Target, an SRPBCC domain-containing protein from Bacteroidota: MKKLNTQIEINAPDYEVWMILNQFYAYELWNPFISEVDGDLKVGNKIKVTLSLGMNRINKRIAANNKANPTKESELFLPEDDIVNKSSSFKVKITHFDENKRLSWERKSFFLGTYAHDFILEQKSDNQTIFHNNIQMSGFLVSIGWNSSIKKIYRSGLELMNEALKRKIESDEFYVDEKLLTR

Starting design, a 69-residue minibinder: QLSEREAILAYILFGPEYLGVDIDIDDFDDDDDDADDLIFLAFLAKEFGPDSPVFQRYLALFLDYRRRR

The two are predicted to dock like this:
Amino acid sequence: MKKLNTQIEINAPDYEVWMILNQFYAYELWNPFISEVDGDLKVGNKIKVTLSLGMNRINKRIAANNKANPTKESELFLPEDDIVNKSSSFKVKITHFDENKRLSWERKSFFLGTYAHDFILEQKSDNQTIFHNNIQMSGFLVSIGWNSSIKKIYRSGLELMNEALKRKIESDEFYVDEKLLTR
Amino acid sequence: QLSEREAILAYILFGPEYLGVDIDIDDFDDDDDDADDLIFLAFLAKEFGPDSPVFQRYLALFLDYRRRR
């Protein structure tokens, strides 16, 4: 079992963080790691998730910057191929949907193993929430690639998502959401 | 041609659509638990050939898994 646990403190109550996490139709506007989620938010339902492992516009800008500064490229694996505009879609089953607390999903595969993604909100105060963003992966195919590149790429994706979520909630852009579409 | 290890890493990192696999997740019903594995096998057949030792080994592993399930 391979685990990636990340967190970030967001200066907002948990229900504001939850509102953004629950708006699947808006993910492509702010989320650099999960560019699309399609389906109904109900435990047991299968939904389609699209990951952008360096493939969305934000990751494309980061990839261009890392290429111009090669020393940072060694800390973040970015494919040198022209894949920046490509993404991978797969189906997951929702395993938790606890309003203002937890959103989780998983995919089970004989070859690819288990992929479980877990979003947990821990309210610290009326205006502070710790957002936990965790992935667990298992299976012999994951074990083959974990130490080379998979760990680095997924960790980078999780941390980029955490920072984007914090920025979206805490900035004036949260309150002028329609203007984000023109940027 | 990629080695077996390189092909597996490429599949995990880029997914079947980027790697040119003709079938995708939308070709399967939502309740088809084998969809991801069948797409992976299709990738191996495309990359190494359906008669290759690599593909035949993974196919045998999958069929054995399904028989025991």

The site combined hydrophobic and basic surfaces. Binder helix 1 lay against target Leu141, Ile144, Ile150 and Ile153, while the acidic loop after it faced target Lys46, Lys48 and Lys91. Helices 2 and 3 gathered around the target loop bearing Ser109, Phe110 and Phe111. All structures and effects here were computed, not measured.

## Round 1: D30Q

D30Q undermined the predicted interaction relative to the starting design. Binder loop residue Asp30 had formed a salt bridge with target Lys91. Glutamine kept the backbone hydrogen bond to target Lys46 but only rested against Lys91, and binder Asp33 lost its salt bridge to Lys46. Negative charge probably suited this lysine-rich surface better.

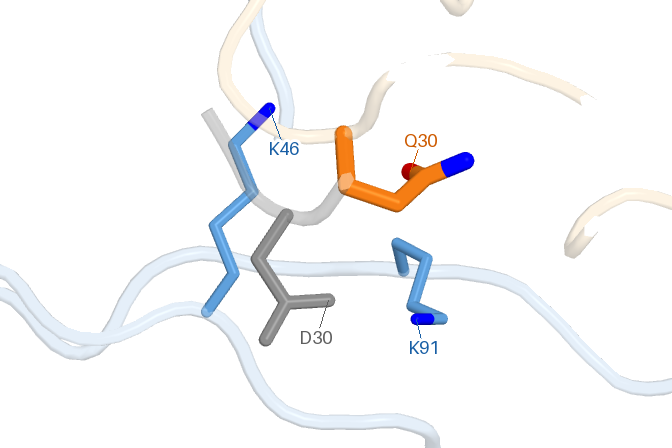
D30Q beside target Lys46 and Lys91, with the old side chain gray, the new one orange and target residues blue. Only one of the repeated predictions is pictured each time, with dashes for its possible hydrogen bonds; a bond that most other predictions lack is treated as absent in the text.

## Round 2: I25E, D33E, D36F

With I25E, D33E and D36F together, predicted binding went down. In the binder loop, Glu25 gained a salt bridge to target Arg107, but Glu33 lost the one to target Lys46. On helix 2, Phe36 reached target Ser109 and Leu112, while binder Tyr11 lost contact with Leu112. No single mutation could be blamed.

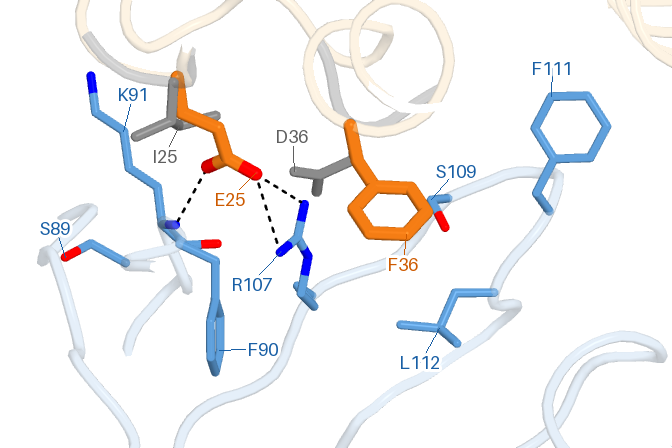
D36F and I25E with target Phe90, Lys91, Arg107, Ser109 and Leu112.

## Round 3: L13Q

The L13Q variant was expected to bind about as well as the current lead, still the starting design. On helix 1, Gln13 kept leucine's contact with target Ile153 and added a hydrogen bond to target Ser149. A polar group was apparently tolerated here without adding anything overall, and the mutation was not kept.

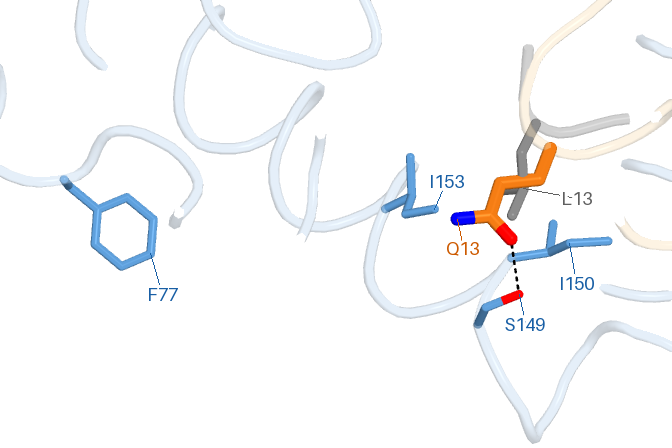
L13Q with target Phe77, Ser149, Ile150 and Ile153.

## Round 4: L41S

The binder carrying L41S underperformed the current lead in predicted binding. Leu41, on helix 2, had sat against target Phe111, which the short serine hardly reached. Losing hydrophobic cover on that ring was the likely cost, and a new salt bridge from binder Asp26 to target Lys91 did not make up for it.

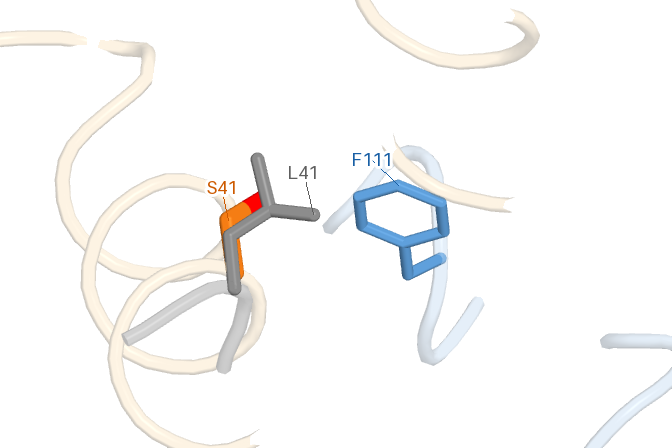
L41S beside target Phe111, with the old binder laid onto the new pose.

## Round 5: Y58W

Due to Y58W, the modelled interaction weakened. Tyr58, on helix 3, had touched target Phe111 and Phe140, and tryptophan extended that to Leu141. However, binder Leu61 came off target Phe110, and binder Leu9 came off target Ile150. The larger ring may have disturbed the fit elsewhere.

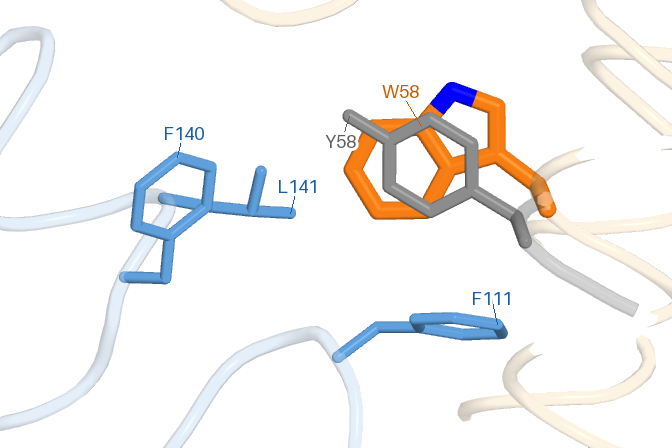
Y58W with target Phe111, Phe140 and Leu141.

## Round 6: L9I, E17D, Y65H

For L9I, E17D and Y65H combined, predicted binding went up. On helix 1, Ile9 exchanged target Ile150 for Phe77 and Gly145. Binder loop residue 17 remained marginal, and His65 on helix 3 kept tyrosine's contact with target Phe110. Binder Leu13, Phe14 and Ile25 also picked up target Tyr154, Leu78 and Lys48, respectively.

Broader packing plausibly helped, though no mutation was tested alone. The binder's Asp33 salt bridge disappeared here too, suggesting it was dispensable. This variant became the current lead, carrying all three mutations forward.

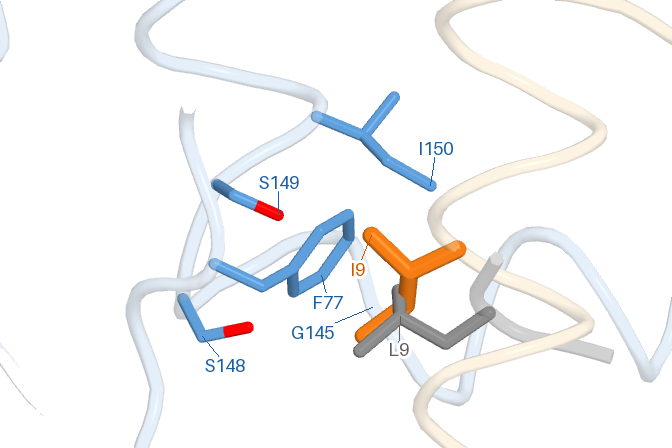
L9I with target Phe77, Gly145, Ser148, Ser149 and Ile150.

## Round 7: R5V, D30Y, D37A

The variant with R5V, D30Y and D37A was expected to bind far less tightly than the current lead, and it could not be placed reliably on the target.

In the lead, Arg5 on helix 1 hydrogen-bonded to target Ser148 and the Ile144 backbone, and binder Asp30 paired with target Lys91. Asp37 on helix 2 hydrogen-bonded to target Ser109 and the backbone of Phe110 and Phe111. Removing these polar anchors together probably caused the drop, but their individual shares remained unknown.

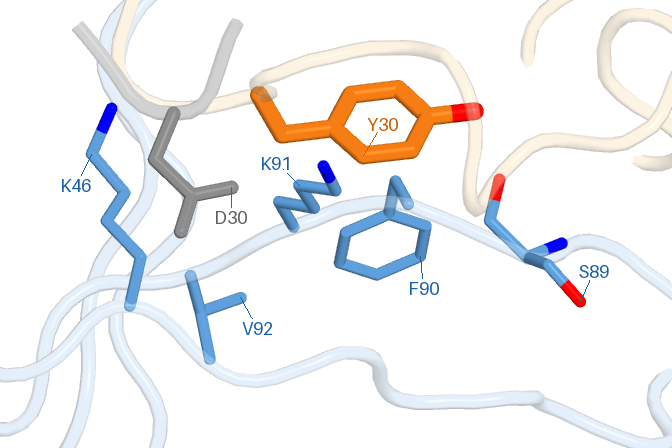
D30Y near target Lys46, Phe90 and Lys91, with the variant laid onto the earlier design's pose.

## Round 8: L41E

Carrying L41E, the binder fell short of the current lead in predicted binding. Glutamate still reached target Phe111 from helix 2, but put a charge beside a nonpolar ring. Binder Phe28 also lost its backbone hydrogen bond to target Lys91. Taken with L41S, this suggested that position 41 needed hydrophobicity as well as reach.

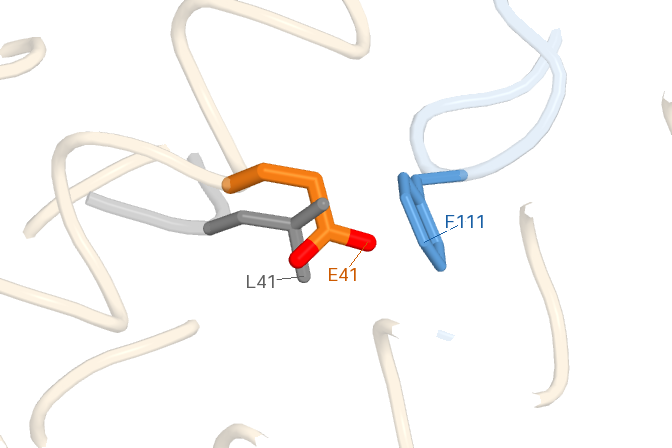
L41E beside target Phe111.

## Round 9: L13F

L13F reinforced the predicted interaction. Binder Leu13 had touched target Ile150, Ile153 and Tyr154. The pose shifted, and Phe13 settled among target Met137, Val142, Gly145, Trp146, Ile150 and Tyr154, adding a backbone hydrogen bond to Tyr154. Binder Phe14 now met target Ile150 and Ile153.

The aromatic ring seemed to fill a hydrophobic pocket that neither leucine nor glutamine had fully used. L13F joined the current lead.

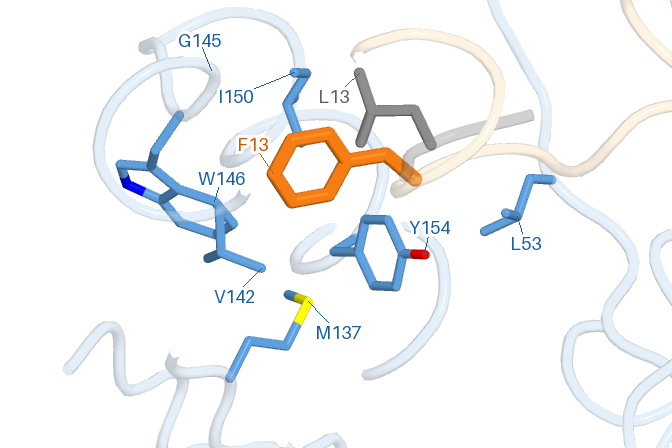
L13F with target Met137, Val142, Gly145, Trp146, Ile150 and Tyr154.

## Round 10: A7K

With A7K, predicted binding rose. Neither alanine nor lysine at this helix 1 position made a lasting target contact, although binder Tyr18 gained one with target Pro79. The contacts did not really explain the improvement. A7K was carried forward in the current lead.

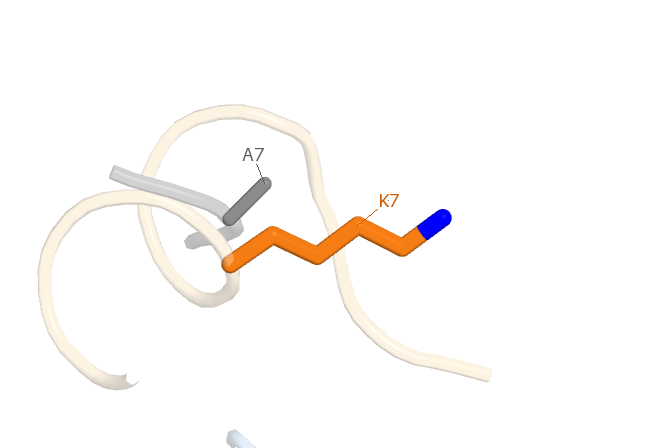
A7K, with no target residue close enough to be drawn.

## Round 11: I8F

The I8F variant was predicted to bind less tightly than the current lead. Ile8, on helix 1, had only grazed target Leu141, and phenylalanine found no stable partner. Nearby contacts were reshuffled, with binder Ile12 trading target Leu112 for Val142 and binder Phe14 losing target Phe77. The added bulk may have unsettled the helix's seating.

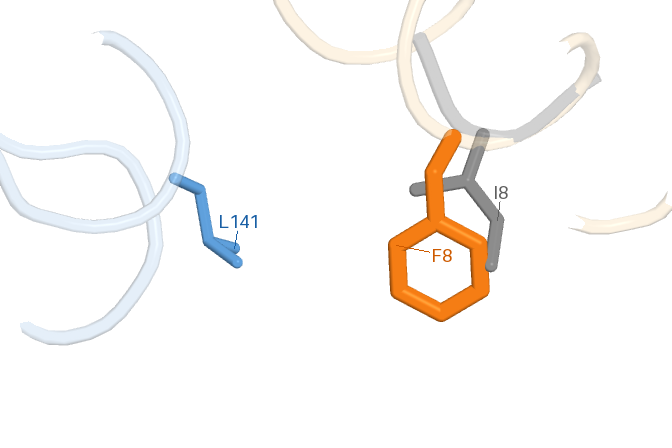
I8F beside target Leu141.

## Round 12: R5Y

The binder carrying R5Y roughly matched the current lead in predicted binding. Tyrosine preserved arginine's hydrogen bond from helix 1 to the backbone of target Ile144 and also leaned on that residue, while binder Tyr18 lost target Pro79. Either hydrogen-bond donor apparently served, and Arg5 stayed.

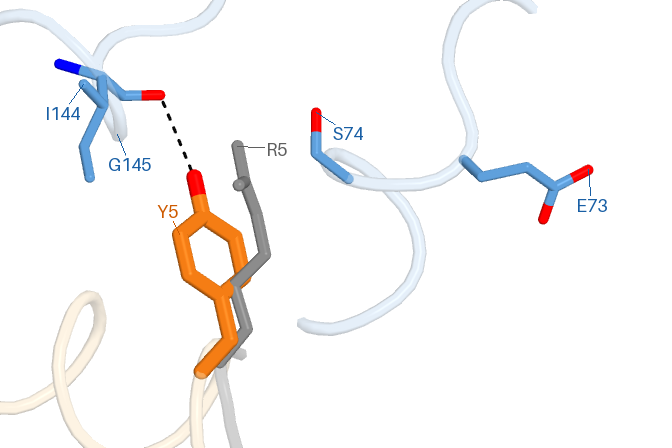
R5Y with target Glu73, Ser74, Ile144 and Gly145.

## Round 13: Y18F

Y18F left the predicted binding strength essentially undisturbed. In the binder loop, Tyr18 had contacted target Met55, Leu78 and Pro79, whereas phenylalanine contacted Leu78 and Lys86. The hydroxyl therefore seemed unnecessary, but removing it brought no advantage, and Tyr18 remained.

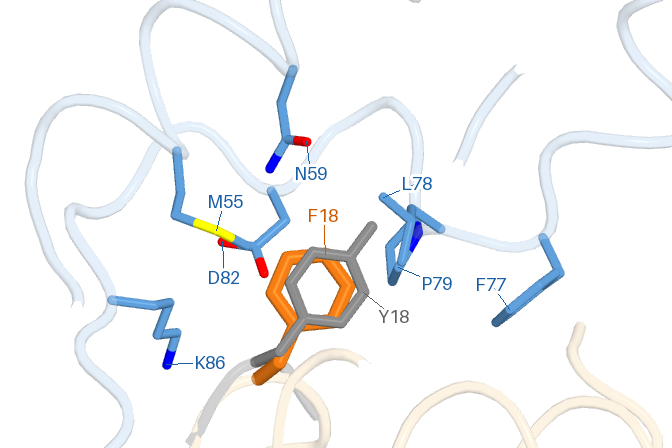
Y18F with target Met55, Leu78, Pro79 and Lys86.

## Round 14: F62Y

As for F62Y, predicted binding stayed put. Either ring at this helix 3 position lay against target Phe111, so the added hydroxyl was probably accommodated without changing the aromatic packing much. The current lead kept Phe62.

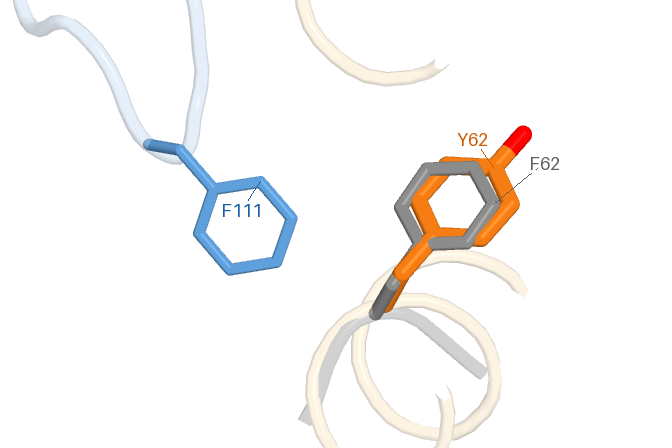
F62Y beside target Phe111.

## Round 15: D17K

The D17K variant was expected to bind about as well as the current lead. Binder loop residue Asp17 had made a backbone hydrogen bond to target Lys86, whereas lysine merely brushed target Ser87. A new backbone hydrogen bond from binder Phe14 to target Ser88 may have compensated. Charge seemed to matter little here, and D17K was not kept.

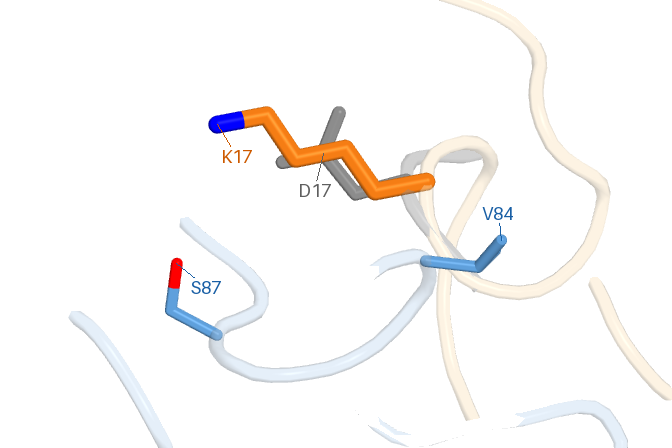
D17K with target Val84 and Ser87.

## The final design and what the target wants

The best design came from round 10 and carried A7K, L9I, L13F, E17D and Y65H. Its predicted binding was far better than the starting design's.

Final sequence: QLSEREKIIAYIFFGPDYLGVDIDIDDFDDDDDDADDLIFLAFLAKEFGPDSPVFQRYLALFLDHRRRR

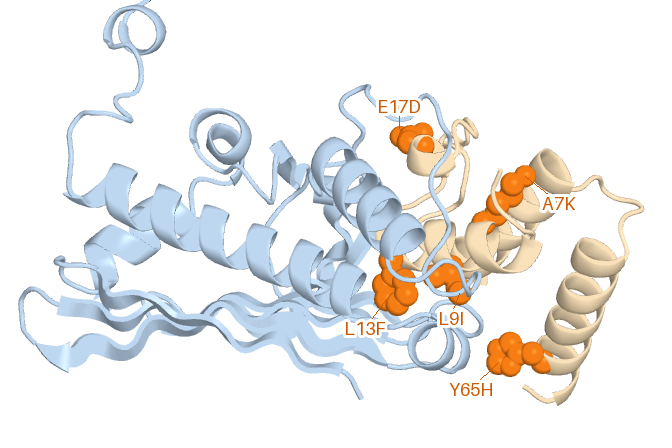
The final complex, with the target pale blue, the binder pale orange and side chains that differ from the start as orange spheres.

The predictions favored phenylalanine at binder position 13, in the pocket around target Trp146 and Tyr154, with hydrophobic neighbors at 9, 12 and 14. Around target Phe111, they favored a nonpolar residue at binder position 41, alongside rings at 40, 58 and 62. The best design also kept Asp26 and Asp30 facing the target's lysines and Asp37 bonded to its Ser109 loop, although only Asp30 was tested alone. Lysine at binder position 7 helped for unclear reasons, while positions 5, 17, 18 and 62 allowed some substitution.

The predictions argued against serine or glutamate at binder position 41, neutralizing position 30, extra bulk at 8 or 58, and especially removing the polar anchors at 5, 30 and 37 together.